The target is a helix-turn-helix domain-containing protein from the Terrabacteria group.

Target sequence: MTQAPSSSEELLQVLNALASPHRLRIIAALAGSRVYVSQLARQLQMNRPLLYMHLQRLEAAGLVTGTLETTRDGSSVKYFELVPFVLSLTPEAITEAMRSPQSEQVETGGAGTGGPQSGGSGEDKS

Starting binder sequence: SEAEEKRELRRILREFDEYLEAQGYDRDPASPEEFKRLVREFLAGYDVERIKRLLRKFESDEDMKYFLFLIEMVEQ

Predicted starting complex, target first:
């Protein structure tokens, strides 16, 4: 997921995950190294329930990954780290995402095969 | 007043943070579903519909906006 998204669903998921000042601050805080959740909350001065919700949304989009560690005393703590990514958002990338086979896999591999272009203008009437 | 309502909402958020810490949240829940369960358990002691009405008055505050979103997410 560190390259241009291959489907409109993947593109939207990443864009939705990035569309939050809180989530951008989280990404920036993780840029140098992994960070435990308690440290991240203190650094960002963020309420922990809200931080966890944001981390889940970033993780679901493939932008961060959480790792559970067992400490010496048997406790478990979780840290997060970035999944390296590059997002190249251009009209060409968007056009390609809208034509991706993954975007069309609920239909045949060729969306619009023989459709409007074969009929000329029938779609404009309805 | 709105100042008193906003102080109430911030107190509730602090209580929530303290609740999660007391449940051993630094030993993070294994799944999003476990987190949602803890959120629901905390909210069970509150009039959730009243809290949502209050939060909507302060949607320009990012914490209040996301607190409202969190509540709505676990109701689904």
């Amino acid at each position: 997921m560190t390259q241009a998204p291959s489907s409109s669903e993947e593109l939207l998921q990443v864009l939705n995950a990035l569309a939050s000042p809180h989530r951008l601050r989280i990404i920036a805080a993780l840029a140098g190294s992994r960070v435990y959740v308690s440290q991240l909350a203190r650094q960002l001065q963020m309420n922990r329930p809200l931080l966890y919700m944001h981390l889940q949304r970033l993780e679901a989009a493939g932008l961060v990954t959480g790792t559970l560690e067992t400490t010496r005393d048997g406790s478990s703590v979780k840290y997060f780290e970035l999944v390296p990514f590059v997002l190249s958002l251009t009209p060409e990338a968007i056009t390609e995402a809208m034509r991706s086979p993954q975007s069309e896999q609920v239909e045949t591999g060729g969306a619009g095969t023989g459709g409007p272009q074969s009929g000329g203008s029938g779609e404009d009437k309805s | 007043s709105e100042a008193e309502e906003k102080r109430e909402l911030r107190r509730i958020l602090r209580e929530f943070d303290e609740y999660l810490e007391a449940q051993g949240y630094d030993r993070d829940p294994a799944s999003p579903e476990e987190f949602k369960r803890l959120v629901r358990e905390f909210l069970a002691g509150y009039d959730v519909e009243r809290i949502k009405r209050l939060l909507r008055k302060f949607e320009s505050d990012e914490d209040m906006k996301y607190f409202l979103f969190l509540i709505e997410m676990v109701e689904q």

All structures and effects on binding described here are computed, and none has been tested by experiment.

With asparagine in place of the binder's Asp17, predicted binding is far worse than that of the starting design. Asp17, in helix 1, lies against the target's Arg48 and Pro49, whereas the mutant cannot be placed reliably on the target. Asparagine keeps the shape but removes the charge, which suggests that a negative group beside Arg48 matters.

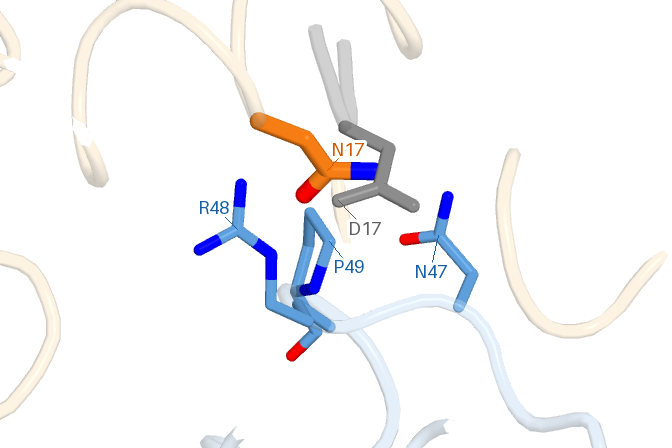
Asparagine in place of Asp17 near target Asn47, Arg48 and Pro49, with the old side chain gray, the new one orange and target residues blue. Here and below, any dashes link polar atoms that lie close in one sampled model; the description keeps to bonds found in a majority of the models.

The mutant with phenylalanine in place of Leu70 is classed as strongly affinity-reducing in the prediction. Leu70, in binder helix 4, touches the target's Met53, and the mutant has no dependable bound model. A rigid ring may fit there less easily than leucine.

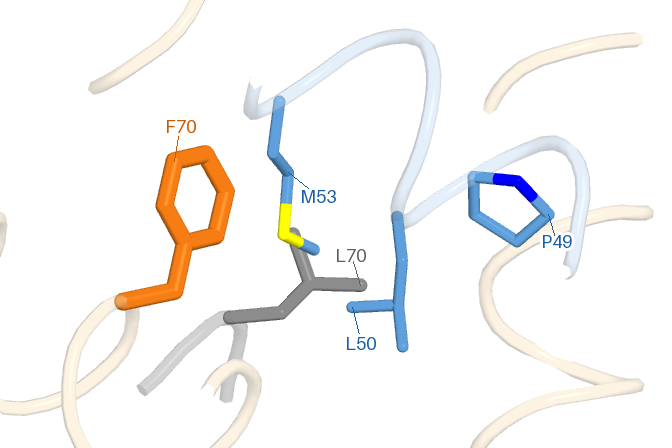
Phenylalanine in place of Leu70, with target Pro49, Leu50 and Met53.

The sequence containing glutamine in place of Phe35 is predicted to bind far more loosely. Phe35 reaches from binder helix 2 to the target's Pro49 and Tyr52. No convincing complex emerges with glutamine, whose polar amide is probably a poor partner for those two rings.

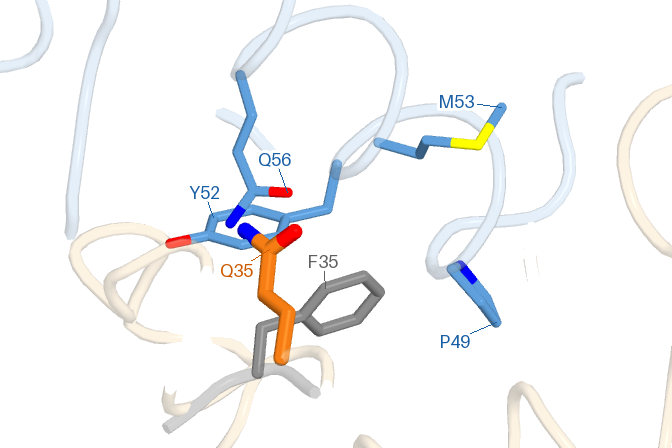
Glutamine in place of Phe35, overlaid on the earlier pose, with target Pro49, Tyr52, Met53 and Gln56.

Consider histidine in place of the same Phe35. It greatly hurts predicted binding, and the binder's placement is again uncertain. Histidine is aromatic but smaller and more polar, so the two mutants together suggest a need for hydrophobic bulk.

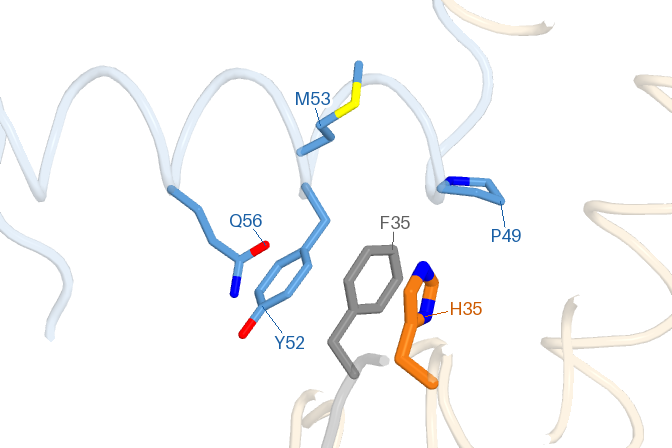
Histidine in place of Phe35, with target Pro49, Tyr52, Met53 and Gln56.

The binder bearing threonine in place of Leu13 is expected to stick far less well than the working design, which is still the starting sequence. Leu13, in helix 1, rests on the target's Leu50 while its backbone hydrogen-bonds to the target's Asn47. The mutant's contacts cannot be assigned, but a short, β-branched residue may both fall short of Leu50 and weaken the helix.

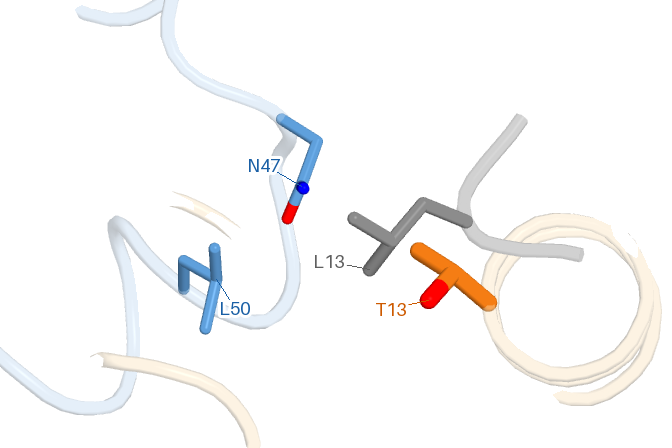
Threonine in place of Leu13, with target Asn47 and Leu50.

In the mutant with glutamate in place of Tyr25, the modelled association is far stronger than in the working design. Tyr25, in the binder loop after helix 1, leans on the target's Arg48. Glutamate instead forms a salt bridge with the target's Arg42, and its backbone hydrogen-bonds to Arg48. Nearby, the binder's Asp28 gains a salt bridge to Arg48, a backbone hydrogen bond to target Ser76 and contact with target Val77. An acidic loop appears to suit this basic patch, and the edit is carried forward.

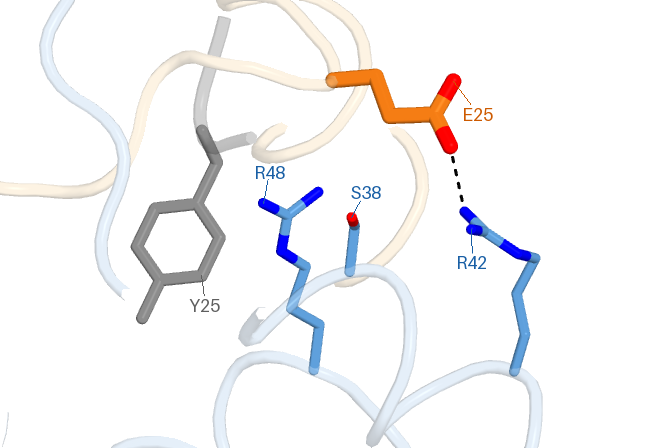
Glutamate in place of Tyr25, with the old binder overlaid on the new pose beside target Ser38, Arg42 and Arg48.

With serine in place of Tyr66, predicted binding is better than that of the working design. The tyrosine, in binder helix 4, lies against the target's Met53 and His54, whereas serine hydrogen-bonds to His54 and touches target Leu50. The binder's Met73 now reaches Met53, although its Leu20 and Asp28 lose their contact and salt bridge, respectively, with target Arg48. The smaller side chain may let helix 4 settle closer. Serine joins the working design.

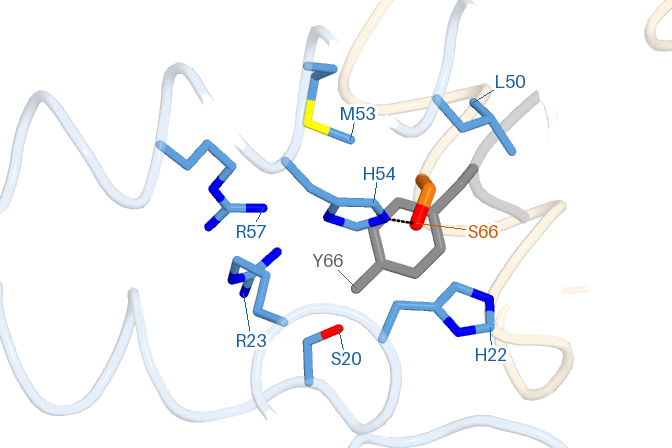
Serine in place of Tyr66, with target residues including Leu50, Met53 and His54.

The mutant with tryptophan in place of Asp26 is computed to be roughly affinity-neutral. This binder loop residue only grazes the target strand at Ser75, Ser76 and Val77. Tryptophan makes fuller contact with Val77, apparently to little net benefit, and is not kept.

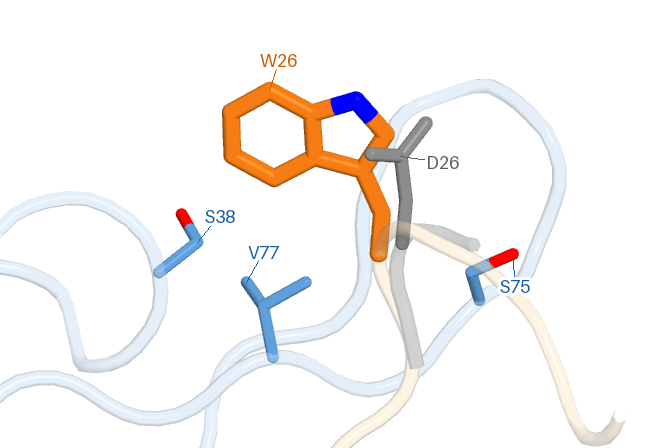
Tryptophan in place of Asp26, with target Ser38, Ser75 and Val77.

The sequence containing phenylalanine in place of Leu13 is predicted to bind more loosely. The backbone hydrogen bond to target Asn47 survives, but leucine's packing against Asn47 and Leu50 disappears. A new contact between the binder's Phe67 and target Leu50 does not seem to compensate. Since threonine also fares poorly, this site probably selects for leucine's shape.

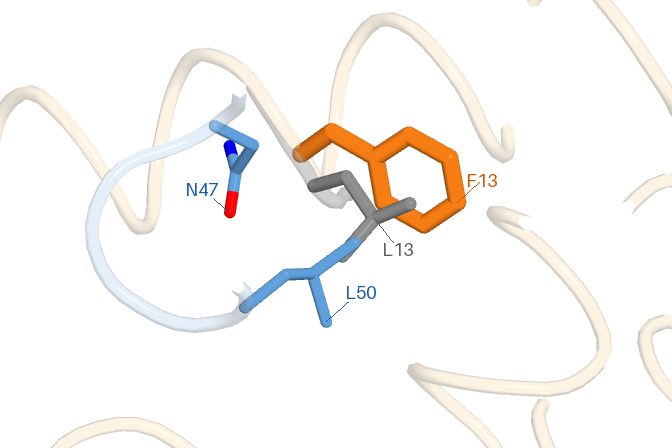
Phenylalanine in place of Leu13, with target Asn47 and Leu50.

Consider three edits together: tryptophan in place of Phe16, lysine in place of Glu62 and tryptophan in place of Phe69. They greatly hurt predicted binding. In the working design, Phe16 meets target Pro49, Glu62 meets target Pro21 and His22, and Phe69 meets target Met53 and Arg57. The mutant yields no trustworthy complex. Added bulk or the reversed charge could be responsible, but no single edit can be blamed.

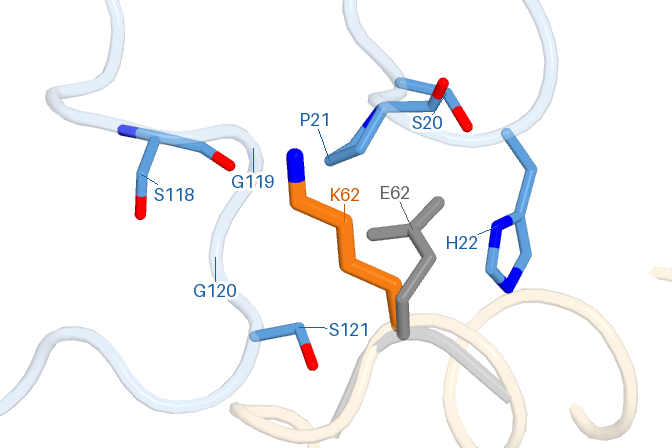
Lysine in place of Glu62, overlaid on the earlier pose, with target residues including Ser20, Pro21 and His22.

The binder bearing leucine in place of Phe16, glycine in place of Asp28 and glutamate in place of Phe69 is expected to stick better than the working design. Leu16 preserves the contact with target Pro49. Gly28 gives up aspartate's hydrogen bonds to target Tyr52, Ser76 and Lys78 and is left skimming the surface. Glu69 still touches target Met53 and adds salt bridges to target Arg23 and Arg57.

Elsewhere, the binder's Asp17 gains a salt bridge to target Arg48, and the backbones of its Glu25 and Asp26 hydrogen-bond to target Tyr52 and Arg48, respectively. Charge pairing plausibly contributes, though this mutant cannot apportion the credit. All three edits are carried forward.

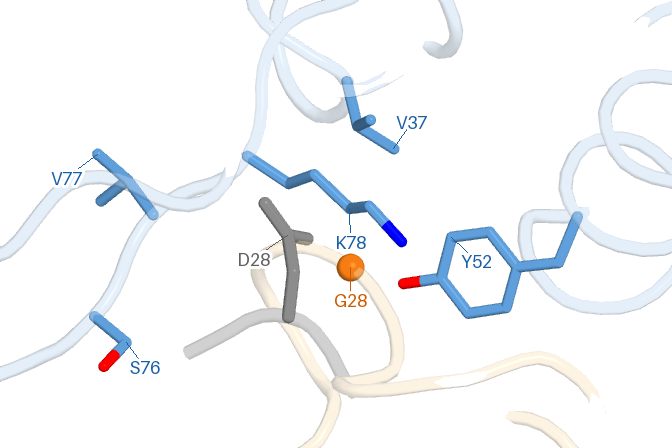
Glycine in place of Asp28, with target Val37, Tyr52, Ser76, Val77 and Lys78.

In the mutant with phenylalanine in place of Leu70, now made in this working design, the modelled association is weaker. The ring keeps leucine's contacts with target Leu50 and Met53 and adds Pro49. However, the binder's Leu20, Pro32 and Phe35 lose touch with target Tyr52, Gln56 and Met53, respectively. The larger residue may wedge its neighbours away, which would also fit its earlier result.

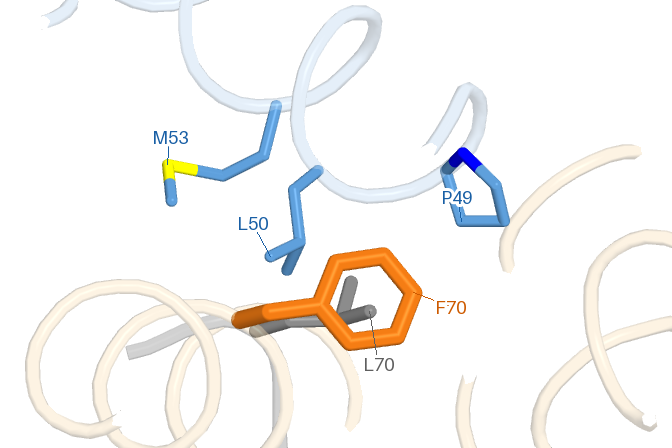
Phenylalanine in place of Leu70, with the old binder overlaid on the new pose beside target Pro49, Leu50 and Met53.

With lysine in place of Arg27, predicted binding is on par with that of the working design. This binder loop position loses its hydrogen bond to target Ser75 and its contact with Ser76, but still touches target Val77 and pairs backbone to backbone with Lys78. The arginine's extra contacts seem dispensable, but the edit is not adopted.

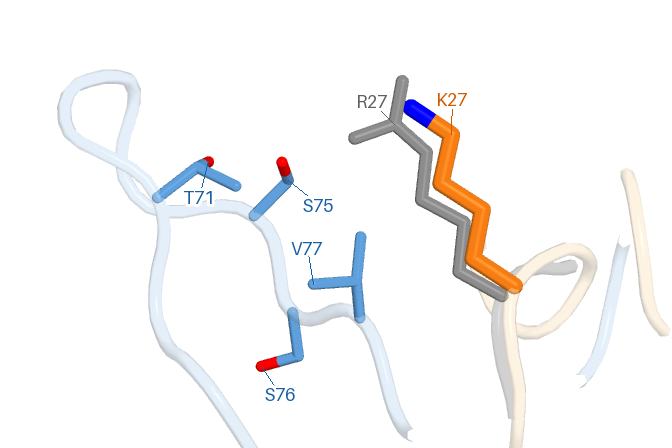
Lysine in place of Arg27, with target Thr71, Ser75, Ser76 and Val77.

The mutant with isoleucine in place of Asp17, leucine in place of Phe35 and histidine in place of Asp63 is computed to be strongly affinity-reducing. Before the edits, Asp17 pairs with target Arg48, Phe35 nestles among target Pro49, Tyr52, Met53 and Gln56, and Asp63 hydrogen-bonds to target His22 and touches Leu50. Afterwards, no reliable arrangement is found. Positions 17 and 35 are sensitive in earlier mutants, but each edit's share here is unknown.

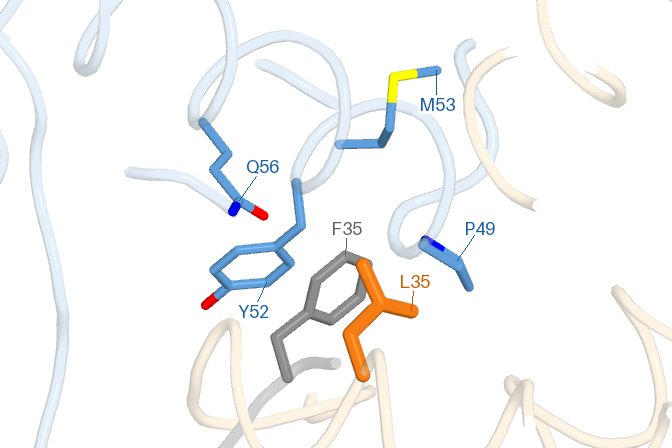
Leucine in place of Phe35, with target Pro49, Tyr52, Met53 and Gln56.

The sequence containing tryptophan in place of Glu69 is predicted to bind more loosely. Tryptophan lies against the target's Met53 and Arg57, much as the original phenylalanine does, but forfeits the salt bridges to target Arg23 and Arg57. This isolated edit supports the inference that charge serves better here than aromatic surface, and glutamate stays.

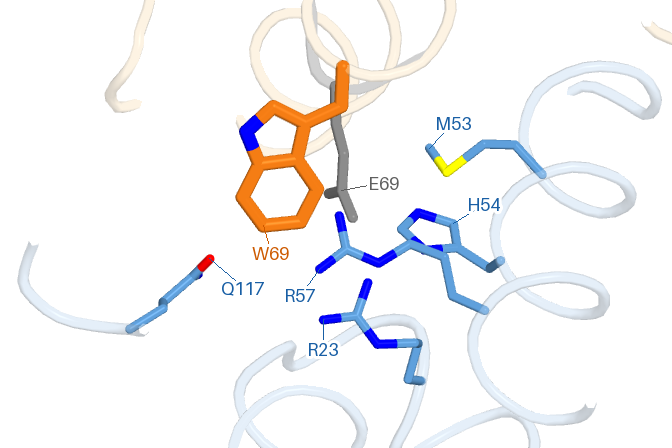
Tryptophan in place of Glu69, with target residues including Arg23, Met53 and Arg57.

Consider valine in place of Pro29. It leaves predicted binding about the same. In the binder loop, proline touches target Tyr52 and makes a backbone hydrogen bond to Lys78. Valine instead meets target Leu68, Ser76 and Val77, while the binder's Arg27 loses its hold on Val77 and Lys78. The gains and losses seem to cancel, and proline is retained.

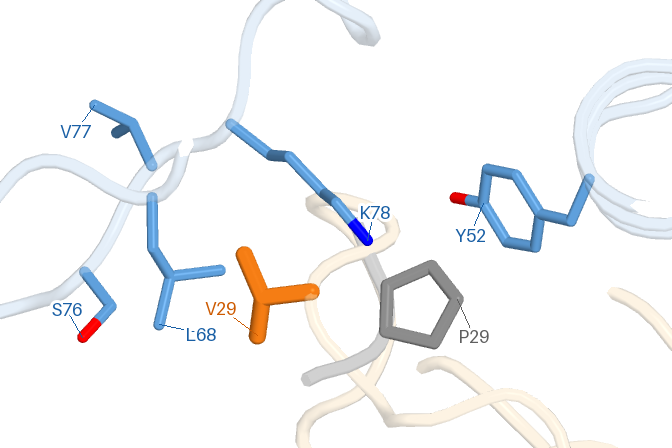
Valine in place of Pro29, with target Tyr52, Leu68, Ser76, Val77 and Lys78.

The best design of the series carries Leu16, Glu25, Gly28, Ser66 and Glu69. Its interface is modelled with confidence, and it is predicted to bind far better than the start.

Its sequence is: SEAEEKRELRRILRELDEYLEAQGEDRGPASPEEFKRLVREFLAGYDVERIKRLLRKFESDEDMKSFLELIEMVEQ

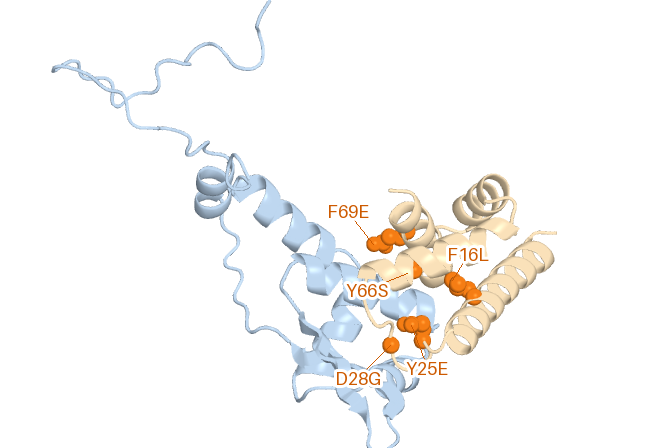
The whole final complex, with the target pale blue, the binder pale orange and the side chains that differ from the start as orange spheres.

Against this target, the predictions favor a closely fitted hydrophobic centre bordered by acidic residues. The binder's Leu13, Leu16, Leu20, Phe35, Leu70 and Met73 cover the target's Pro49, Leu50, Tyr52 and Met53. Around them, binder Asp17 and Glu21 pair with target Arg48, and binder Glu69 with target Arg23 and Arg57. A small polar residue at binder position 66 hydrogen-bonds to target His54, as Asp63 does to target His22. Glutamate is favored over tyrosine at binder position 25, although its salt bridge to target Arg42 is absent from the final model. Loop positions 26, 27 and 29, which bind partly through their backbones, tolerate the replacements tried.

The predictions argue against removing the charge at binder positions 17 or 69, putting a polar residue at 35, exchanging Leu13 for threonine or phenylalanine, and enlarging Leu70 to phenylalanine. No mutant that introduces a large aromatic side chain improves predicted binding, so matching shape and charge appears more useful here than adding bulk.